Scientist: The target is a HEAT repeat domain-containing protein from Cyclobacteriaceae, possibly a single domain of it: MDNNLINKLEKFYDLNDHEKQETLISILNLANDNPKKFINAIQNEKFNRLNNLPIIYEALSKDLDNWADFFITEIERLFETAKQSNTPYSILNHLQEFTFIDPNKFKHRDRIVEILATQLDNENSTFRFCALDLLPDFVKDDDMLTINKMKKLLKDENWRIRYWTYLNLKDIGVLDEQNDKLSWTDRLRSKFLNNLKFQ

The starting binder is a 75-residue minibinder: MREQLIRRFGGAPEEESEEAADAYLDALERIERSDLPPELRKKLLKQVLAAVVWAPGPREAASAIRQRVRRRVGR

Backbone model:
């Protein structure tokens, strides 16, 4: 990777829109030219910093069919890395980078749903929350097995997970509002969050 | 609103809680000024709120909020 490209990556978010698109296309062209070499390079510790990863995912998502297996490997790597971390949120927050993926064009959509759904009963609440937070982007509204697994989190021990589950189920249109209610105390706990949402 | 955001992280240093509140409020302004379709704006606002809901501390919240907005809105 040449030094000019590396310098642009370091200041990517300071670039104008045209320069950002040129950089993303350049990255994709390098990746497509030699995928194994590219993957080895981005696994290098010096390159694989927090700011570079979102840029790489955005670039590769422009050729989603070709890079679909890579994204599955990456989501699995994030969960595995978080298992070894004292601060799993700092790792699993990166699951939101997968929102660059158009679920209707992603041939591995069902695999993402499966990976996320297996985390909904993880003993670690951060794994449950972060998986739940991404699921609405990929789950289909007729996937009753996954939706019922999500609905179990309406009874989660953590009130923030109960609240976020309620909102996500409502947003994707699968909430039975008469039977899938937040408790009175959860409604009180979450009142300030609703004020933030509806500013 | 700013006061509610600071209270969310009330066990942390005041400067960090204020930074998280400012990051959230700046995110709201940038999303509102954006040319994103209304459904994408609504989705992005929810993603930014998720960081306030779950982040273990104000620094983590501020980082998550800024990253999510930069990816969709840029500057």
């Amino acid at each position: 990777m040449d030094n000019n490209l590396i310098n642009k990556l370091e200041k990517f978010y300071d670039l104008n829109d045209h320069e950002k698109q040129e950089t993303l296309i350049s990255i994709l062209n390098l990746a497509n030219d030699n995928p194994k070499k590219f993957i080895n390079a981005i696994q290098n510790e010096k390159f694989n910093r927090l700011n570079n990863l979102p840029i790489i995912y955005e670039a590769l998502s422009k050729d989603l069919d070709n890079w679909a297996d890579f994204f599955i490997t990456e989501i699995e790597r994030l969960f595995e890395t978080a298992k070894q971390s004292n601060t799993p949120y700092s790792i699993l927050n990166h699951l939101q980078e997968f929102t660059f993926i158009d679920p209707n064009k992603f041939k591995h959509r069902d695999r993402i749903v499966e990976i996320l759904a297996t985390q909904l009963d993880n003993e670690n609440s951060t794994f449950r929350f972060c998986a739940l937070d991404l699921l609405p982007d990929f789950v289909k509204d007729d996937d009753m097995l996954t939706i019922n697994k999500m609905k179990k989190l309406l009874k989660d021990e953590n009130w923030r997970i109960r609240y976020w589950t309620y909102l996500n189920l409502k947003d994707i249109g699968v909430l039975d509002e008469q039977n899938d209610k937040l408790s009175w105390t959860d409604r009180l706990r979450s009142k300030f969050l609703n004020n933030l949402k509806f500013q | 609103m700013r006061e509610q955001l600071i209270r969310r992280f009330g066990g942390a240093p005041e400067e960090e809680s204020e930074e998280a509140a400012d990051a959230y409020l700046d995110a709201l302004e940038r999303i509102e000024r954006s040319d994103l379709p209304p459904e994408l704006r609504k989705k992005l606002l929810k993603q930014v709120l998720a960081a306030v809901v779950w982040a273990p501390g104000p620094r983590e919240a501020a980082s998550a909020i800024r990253q999510r907005v930069r990816r969709r809105v840029g500057r």

Where does it sit?

Colleague: Across a mostly helical surface. Binder helix 3 lies against target Tyr89, Phe129 and Trp164, helix 1 meets Phe192 and Leu196, and helix 4 runs past Tyr13, Glu97 and Phe100. All structures and binding outcomes here are computational estimates, and none has been measured.

Scientist: What does R8W do in helix 1?

Colleague: Predicted binding is improved. Binder Arg8 lies against target Phe192 and Arg160, putting like charges together. Tryptophan keeps both neighbors and adds Trp159 and Leu193, while binder Gln4 and Leu5 also reach Phe192. The gain probably combines less repulsion with more nonpolar contact. This variant becomes the parent.

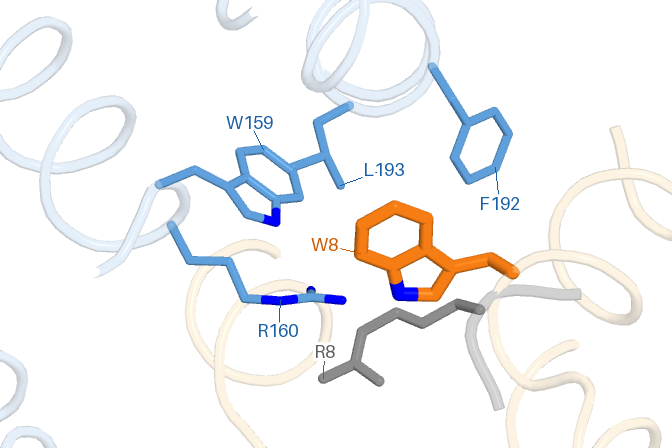
R8W beside target Trp159, Arg160, Phe192 and Leu193, with the old side chain gray, the new one orange and target residues blue. Only one of the repeated predictions is pictured each time, with dashes for its possible hydrogen bonds; the discussion ignores those that don't recur across predictions.

Scientist: And Y24L in helix 2, with A51I in helix 3?

Colleague: Predicted binding is unchanged, so the parent stays. Leucine gives up the tyrosine's contact with target Leu196, and position 51 only grazes target Tyr89 either way. Elsewhere, binder Arg68 gains a salt bridge to target Glu97 while binder Lys46 loses one to Asp171, so the changes may offset each other.

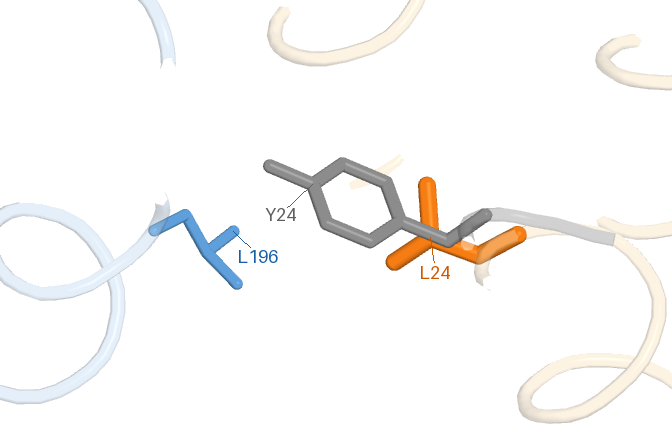
Y24L near target Leu196.

Scientist: What about K46E in helix 3 and R72M in helix 4?

Colleague: The calculation disfavors the pair. Binder Lys46 rests on target Trp164 and Leu167, hydrogen-bonds to Asn168 and pairs with Asp171. Glutamate trades these for a salt bridge to target Lys197 and puts a negative charge beside Asp171. Methionine loses Arg72's hydrogen bond to target Thr99 and its contact with Phe100. Either mutation could contribute.

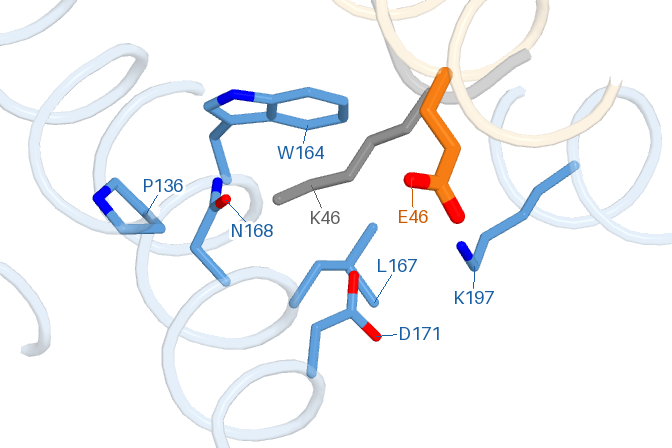
K46E among target Trp164, Leu167, Asn168, Asp171 and Lys197.

Scientist: How do M1L and L5V fare, near the N-terminus?

Colleague: Predicted binding is reduced. Binder Leu1 still touches target Leu196, as methionine does. Leu5 covers both Phe192 and Leu196, whereas the shorter valine hardly reaches Leu196. Lost nonpolar contact is a plausible cause, though the mutations aren't separated.

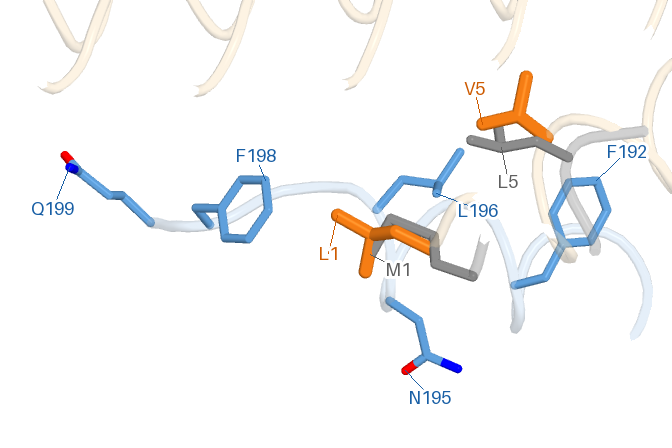
M1L and L5V near target Phe192, Leu196 and Gln199.

Scientist: What about R72I alone?

Colleague: The calculation is indifferent to it, and Arg72 stays. Isoleucine drops the contacts with target Thr99 and Phe100 and makes no lasting replacement. They therefore seem dispensable, which points toward K46E as the costly mutation in the earlier pair.

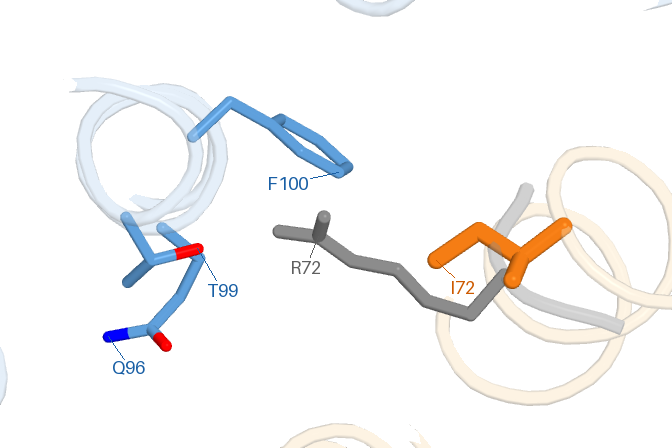
R72I near target Gln96, Thr99 and Phe100.

Scientist: And Y24F?

Colleague: Predicted binding stays about level. Phenylalanine lies against target Leu196 as tyrosine does, so the hydroxyl appears to add little. Binder Leu40 and Lys43 pick up target Phe100, while Leu5 and Leu49 lose Leu196. The parent keeps its tyrosine.

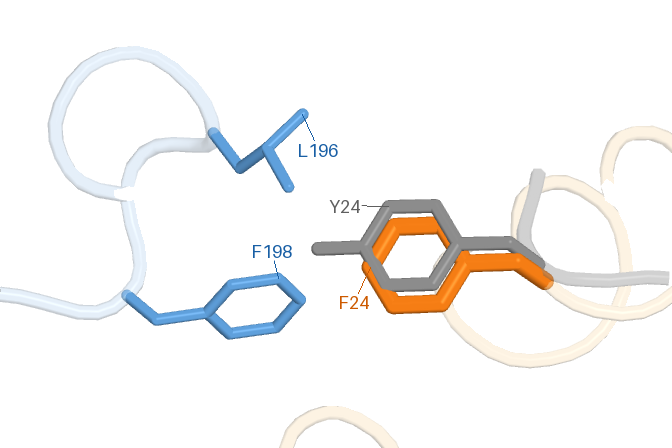
Y24F beside target Leu196 and Phe198.

Scientist: What happens with V53P in helix 3 and R71E in helix 4?

Colleague: That is computed to be strongly unfavorable, with no reliable placement of the binder. In the parent, Val53 nestles against target Phe129, Trp164 and Leu193, and its backbone hydrogen-bonds to Arg160. Binder Arg71 lies along target Pro54 and Phe100 and pairs with Glu97. Proline could distort the helix, and glutamate would face a like charge, so either might be responsible.

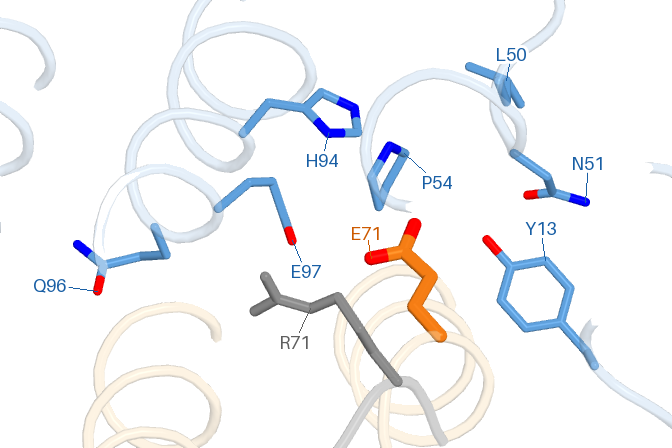
R71E with target Tyr13, Pro54, Gln96 and Glu97.

Scientist: How about Q4N in helix 1 with Q67E in helix 4?

Colleague: Predicted binding is reduced. Asparagine keeps Gln4's contact with target Phe192. Binder Gln67 only skims the surface around target Pro54 and Glu97, and glutamate is similarly loose, nearer Tyr13 and Asn51. The contacts don't explain the loss.

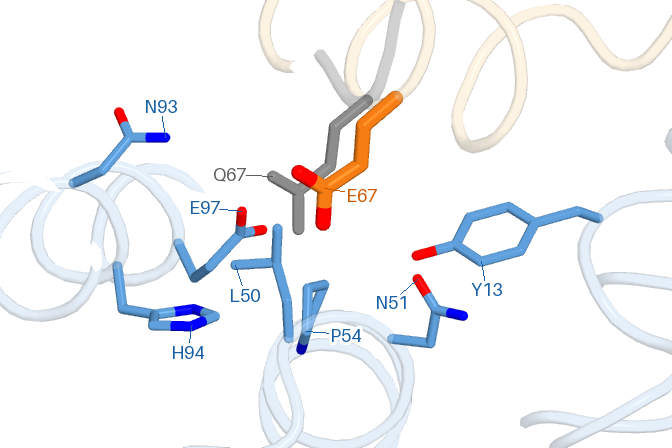
Q67E near target Tyr13, Asn51, Pro54 and Glu97.

Scientist: And P56F, in the loop after helix 3, with R71K?

Colleague: The calculation strongly disfavors it and finds no dependable binding pose. In the parent, Pro56 rests on target Tyr89 and may help shape the loop, which a bulky, more flexible phenylalanine could upset. Lysine keeps Arg71's charge but lacks the flat guanidinium group, so it may not reproduce the fit against target Pro54, Glu97 and Phe100. The two effects can't be told apart.

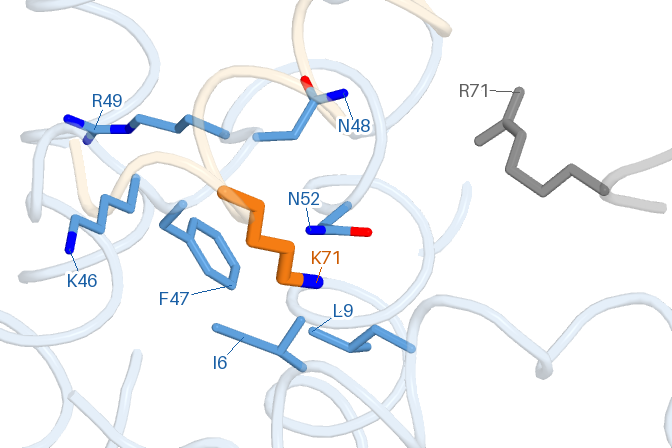
R71K, with the variant superimposed on the parent's pose, shown with target Lys46, Phe47, Asn48, Arg49 and Asn52.

Scientist: What do L5P in helix 1 and R70E in helix 4 do?

Colleague: Predicted binding is greatly reduced. Proline loses Leu5's hold on target Phe192 and Leu196, and binder Met1, Gln4 and Trp8 also lose contacts on that patch, as one might expect from a disturbed helix. Meanwhile, Arg70 lies against target Tyr13, which glutamate only brushes, so it may share the cost.

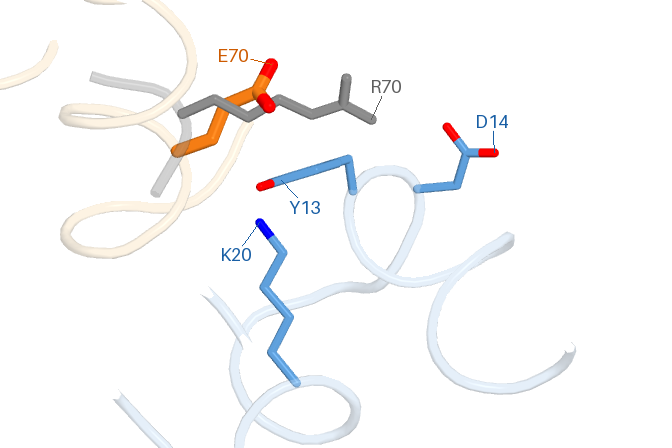
R70E near target Tyr13, Asp14 and Lys20.

Scientist: What about L49K in helix 3 with R72H?

Colleague: Predicted binding is essentially unchanged. Binder Leu49 touches target Trp164 and Leu196. Lysine's long chain keeps both, adds Leu193 and Phe198, and ends in hydrogen bonds to Tyr163 and the Leu193 backbone. His72 keeps target Phe100 but loses the bond to Thr99. The cost of partly burying a charge may cancel the new contacts, and neither mutation is kept.

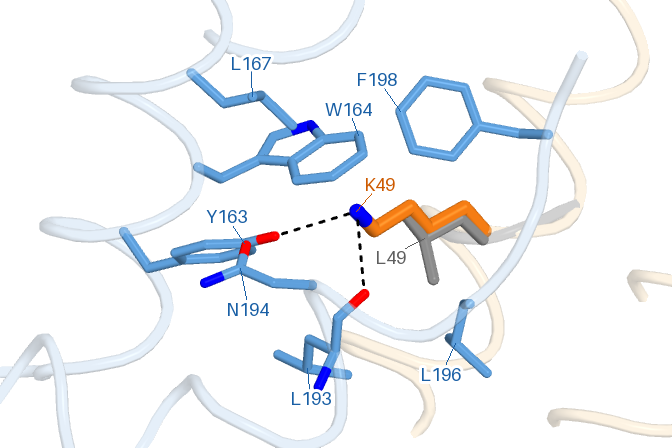
L49K among target Tyr163, Trp164, Leu193, Leu196 and Phe198.

Scientist: And L49H with R75V at the C-terminus?

Colleague: This pair is computed to be unfavorable. Histidine keeps target Trp164 and touches Leu193 and Lys197, but lets go of Leu196. Valine removes Arg75's salt bridge to target Asp14 and only grazes Tyr13, and binder Arg72 loses its bond to Thr99. The missing charge pair is a reasonable suspect, but so is the histidine's fit.

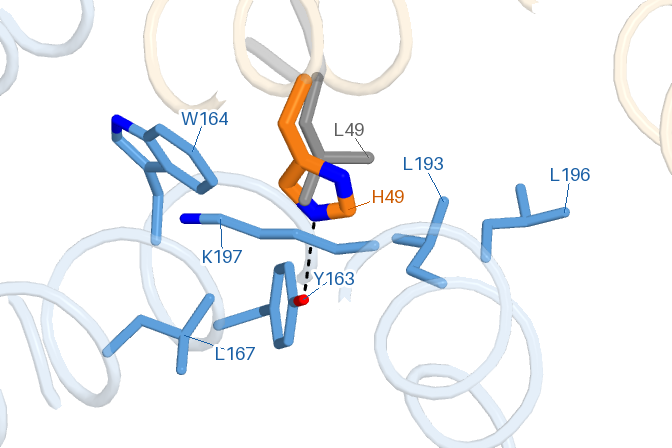
L49H among target Trp164, Leu193, Leu196 and Lys197.

Scientist: How does L5R do with A50V in helix 3?

Colleague: Predicted binding falls sharply. Arginine scarcely touches target Phe192 and gives up Leu196. Valine adds target Phe129 to Ala50's contact with Trp164, but the binder shifts, and its Trp8 loses target Trp159 and Arg160. A charge may suit the nonpolar patch poorly, or the extra bulk at position 50 may push the binder aside.

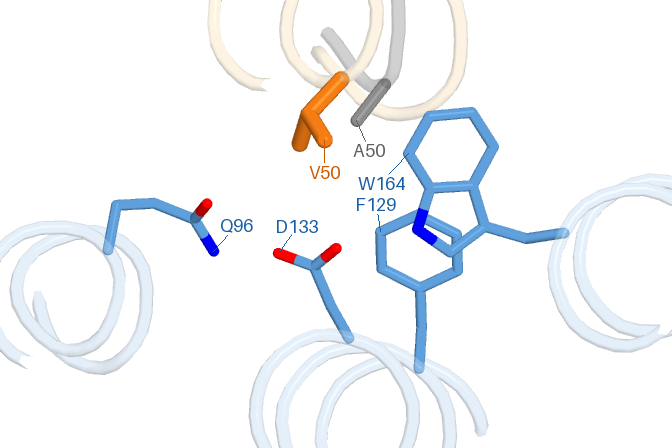
A50V beside target Gln96, Phe129, Asp133 and Trp164.

Scientist: What about Q47R in helix 3 with Q67E?

Colleague: The calculation favors it, and this variant becomes the parent. Binder Gln47 hydrogen-bonds to target Gln96. The longer arginine lies along Gln96, Thr99 and Phe100 and forms a salt bridge with Asp133, while binder Leu40 and Lys43 also settle onto Phe100. Glu67 remains at the fringe, near target Tyr13 and Asn51. The arginine is the likelier source of the gain, though neither mutation appears alone.

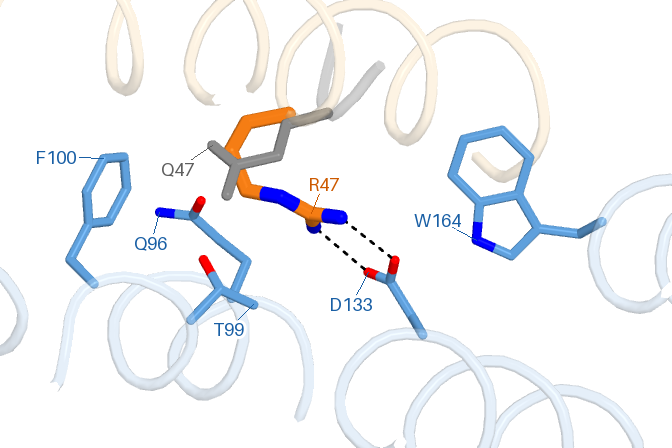
Q47R among target Gln96, Thr99, Phe100 and Asp133.

Scientist: And L45F in helix 3?

Colleague: Predicted binding is unchanged. Binder Leu45 touches target Phe198, and phenylalanine makes no consistent contact at all. This edge of the interface seems to matter little, and the parent keeps leucine.

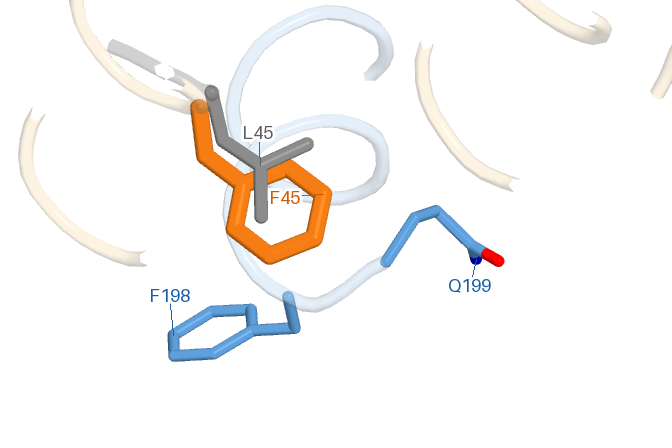
L45F near target Phe198 and Gln199.

Scientist: What about F9W, in the loop after helix 1, with K46H?

Colleague: Predicted binding is improved, and both mutations are carried forward. Neither aromatic at position 9 makes lasting contact with the target. Histidine keeps Lys46's contact with target Trp164 and its hydrogen bond to Asn168, but loses the salt bridge to Asp171, so that bridge appears unnecessary. Binder Met1 gains target Gln199, while Leu45 loses Phe198 and Leu49 loses Leu196. These contacts don't clearly account for the gain, and neither mutation can take sole credit.

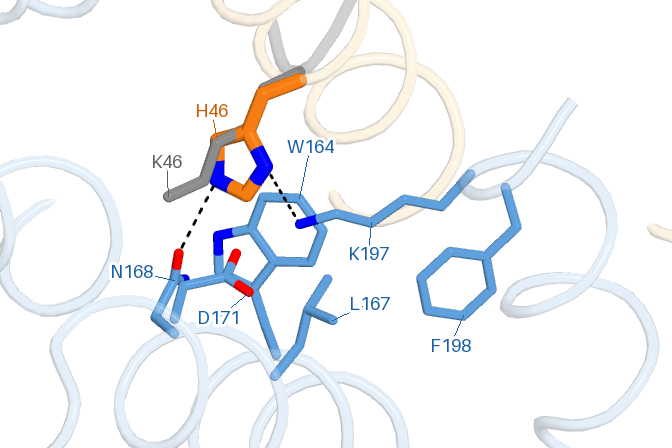
K46H beside target Trp164, Leu167, Asn168 and Asp171.

Scientist: Which design is best overall?

Colleague: That variant, which carries R8W, F9W, K46H, Q47R and Q67E. Its predicted binding is far better than the starting binder's, and its interface is modelled with confidence. Its sequence is: MREQLIRWWGGAPEEESEEAADAYLDALERIERSDLPPELRKKLLHRVLAAVVWAPGPREAASAIRERVRRRVGR

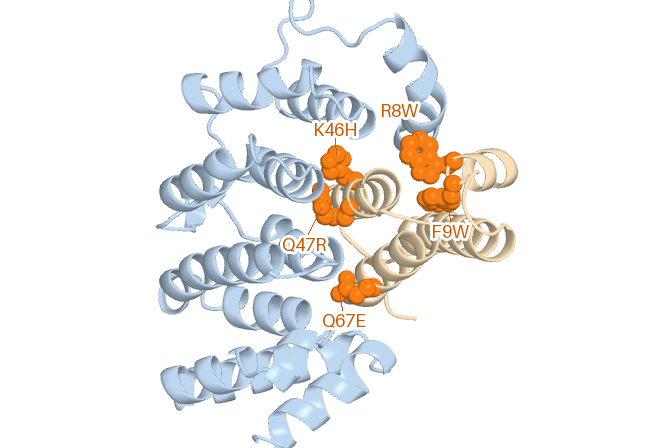
The whole final complex, with the target pale blue, the binder pale orange and side chains that differ from the start as orange spheres.

Scientist: So what does this target want from a binder?

Colleague: The predictions favor nonpolar side chains on its aromatic and leucine-rich patches. That means tryptophan at binder position 8 against target Trp159, Arg160 and Leu193, with Leu5 on Phe192 and Leu196. At the center, the best design keeps small Ala50 and Val53 against target Trp164, and Trp54 among Tyr89, Leu92 and Phe129, although Trp54 is never varied. Position 46 suits a side chain that can lie on Trp164 and hydrogen-bond to Asn168.

They also favor long, positive side chains facing the acidic residues: binder Arg47 at target Asp133, Arg71 at Glu58 and Glu97, and Arg75 at Asp14. Positions 24, 45 and 72 look more tolerant.

The things to avoid are like charges side by side, proline at helical positions 5 and 53, a shorter or charged residue at 5, and replacing Arg71. Most of those warnings come from paired mutations, so they describe what the calculation disfavors in combination.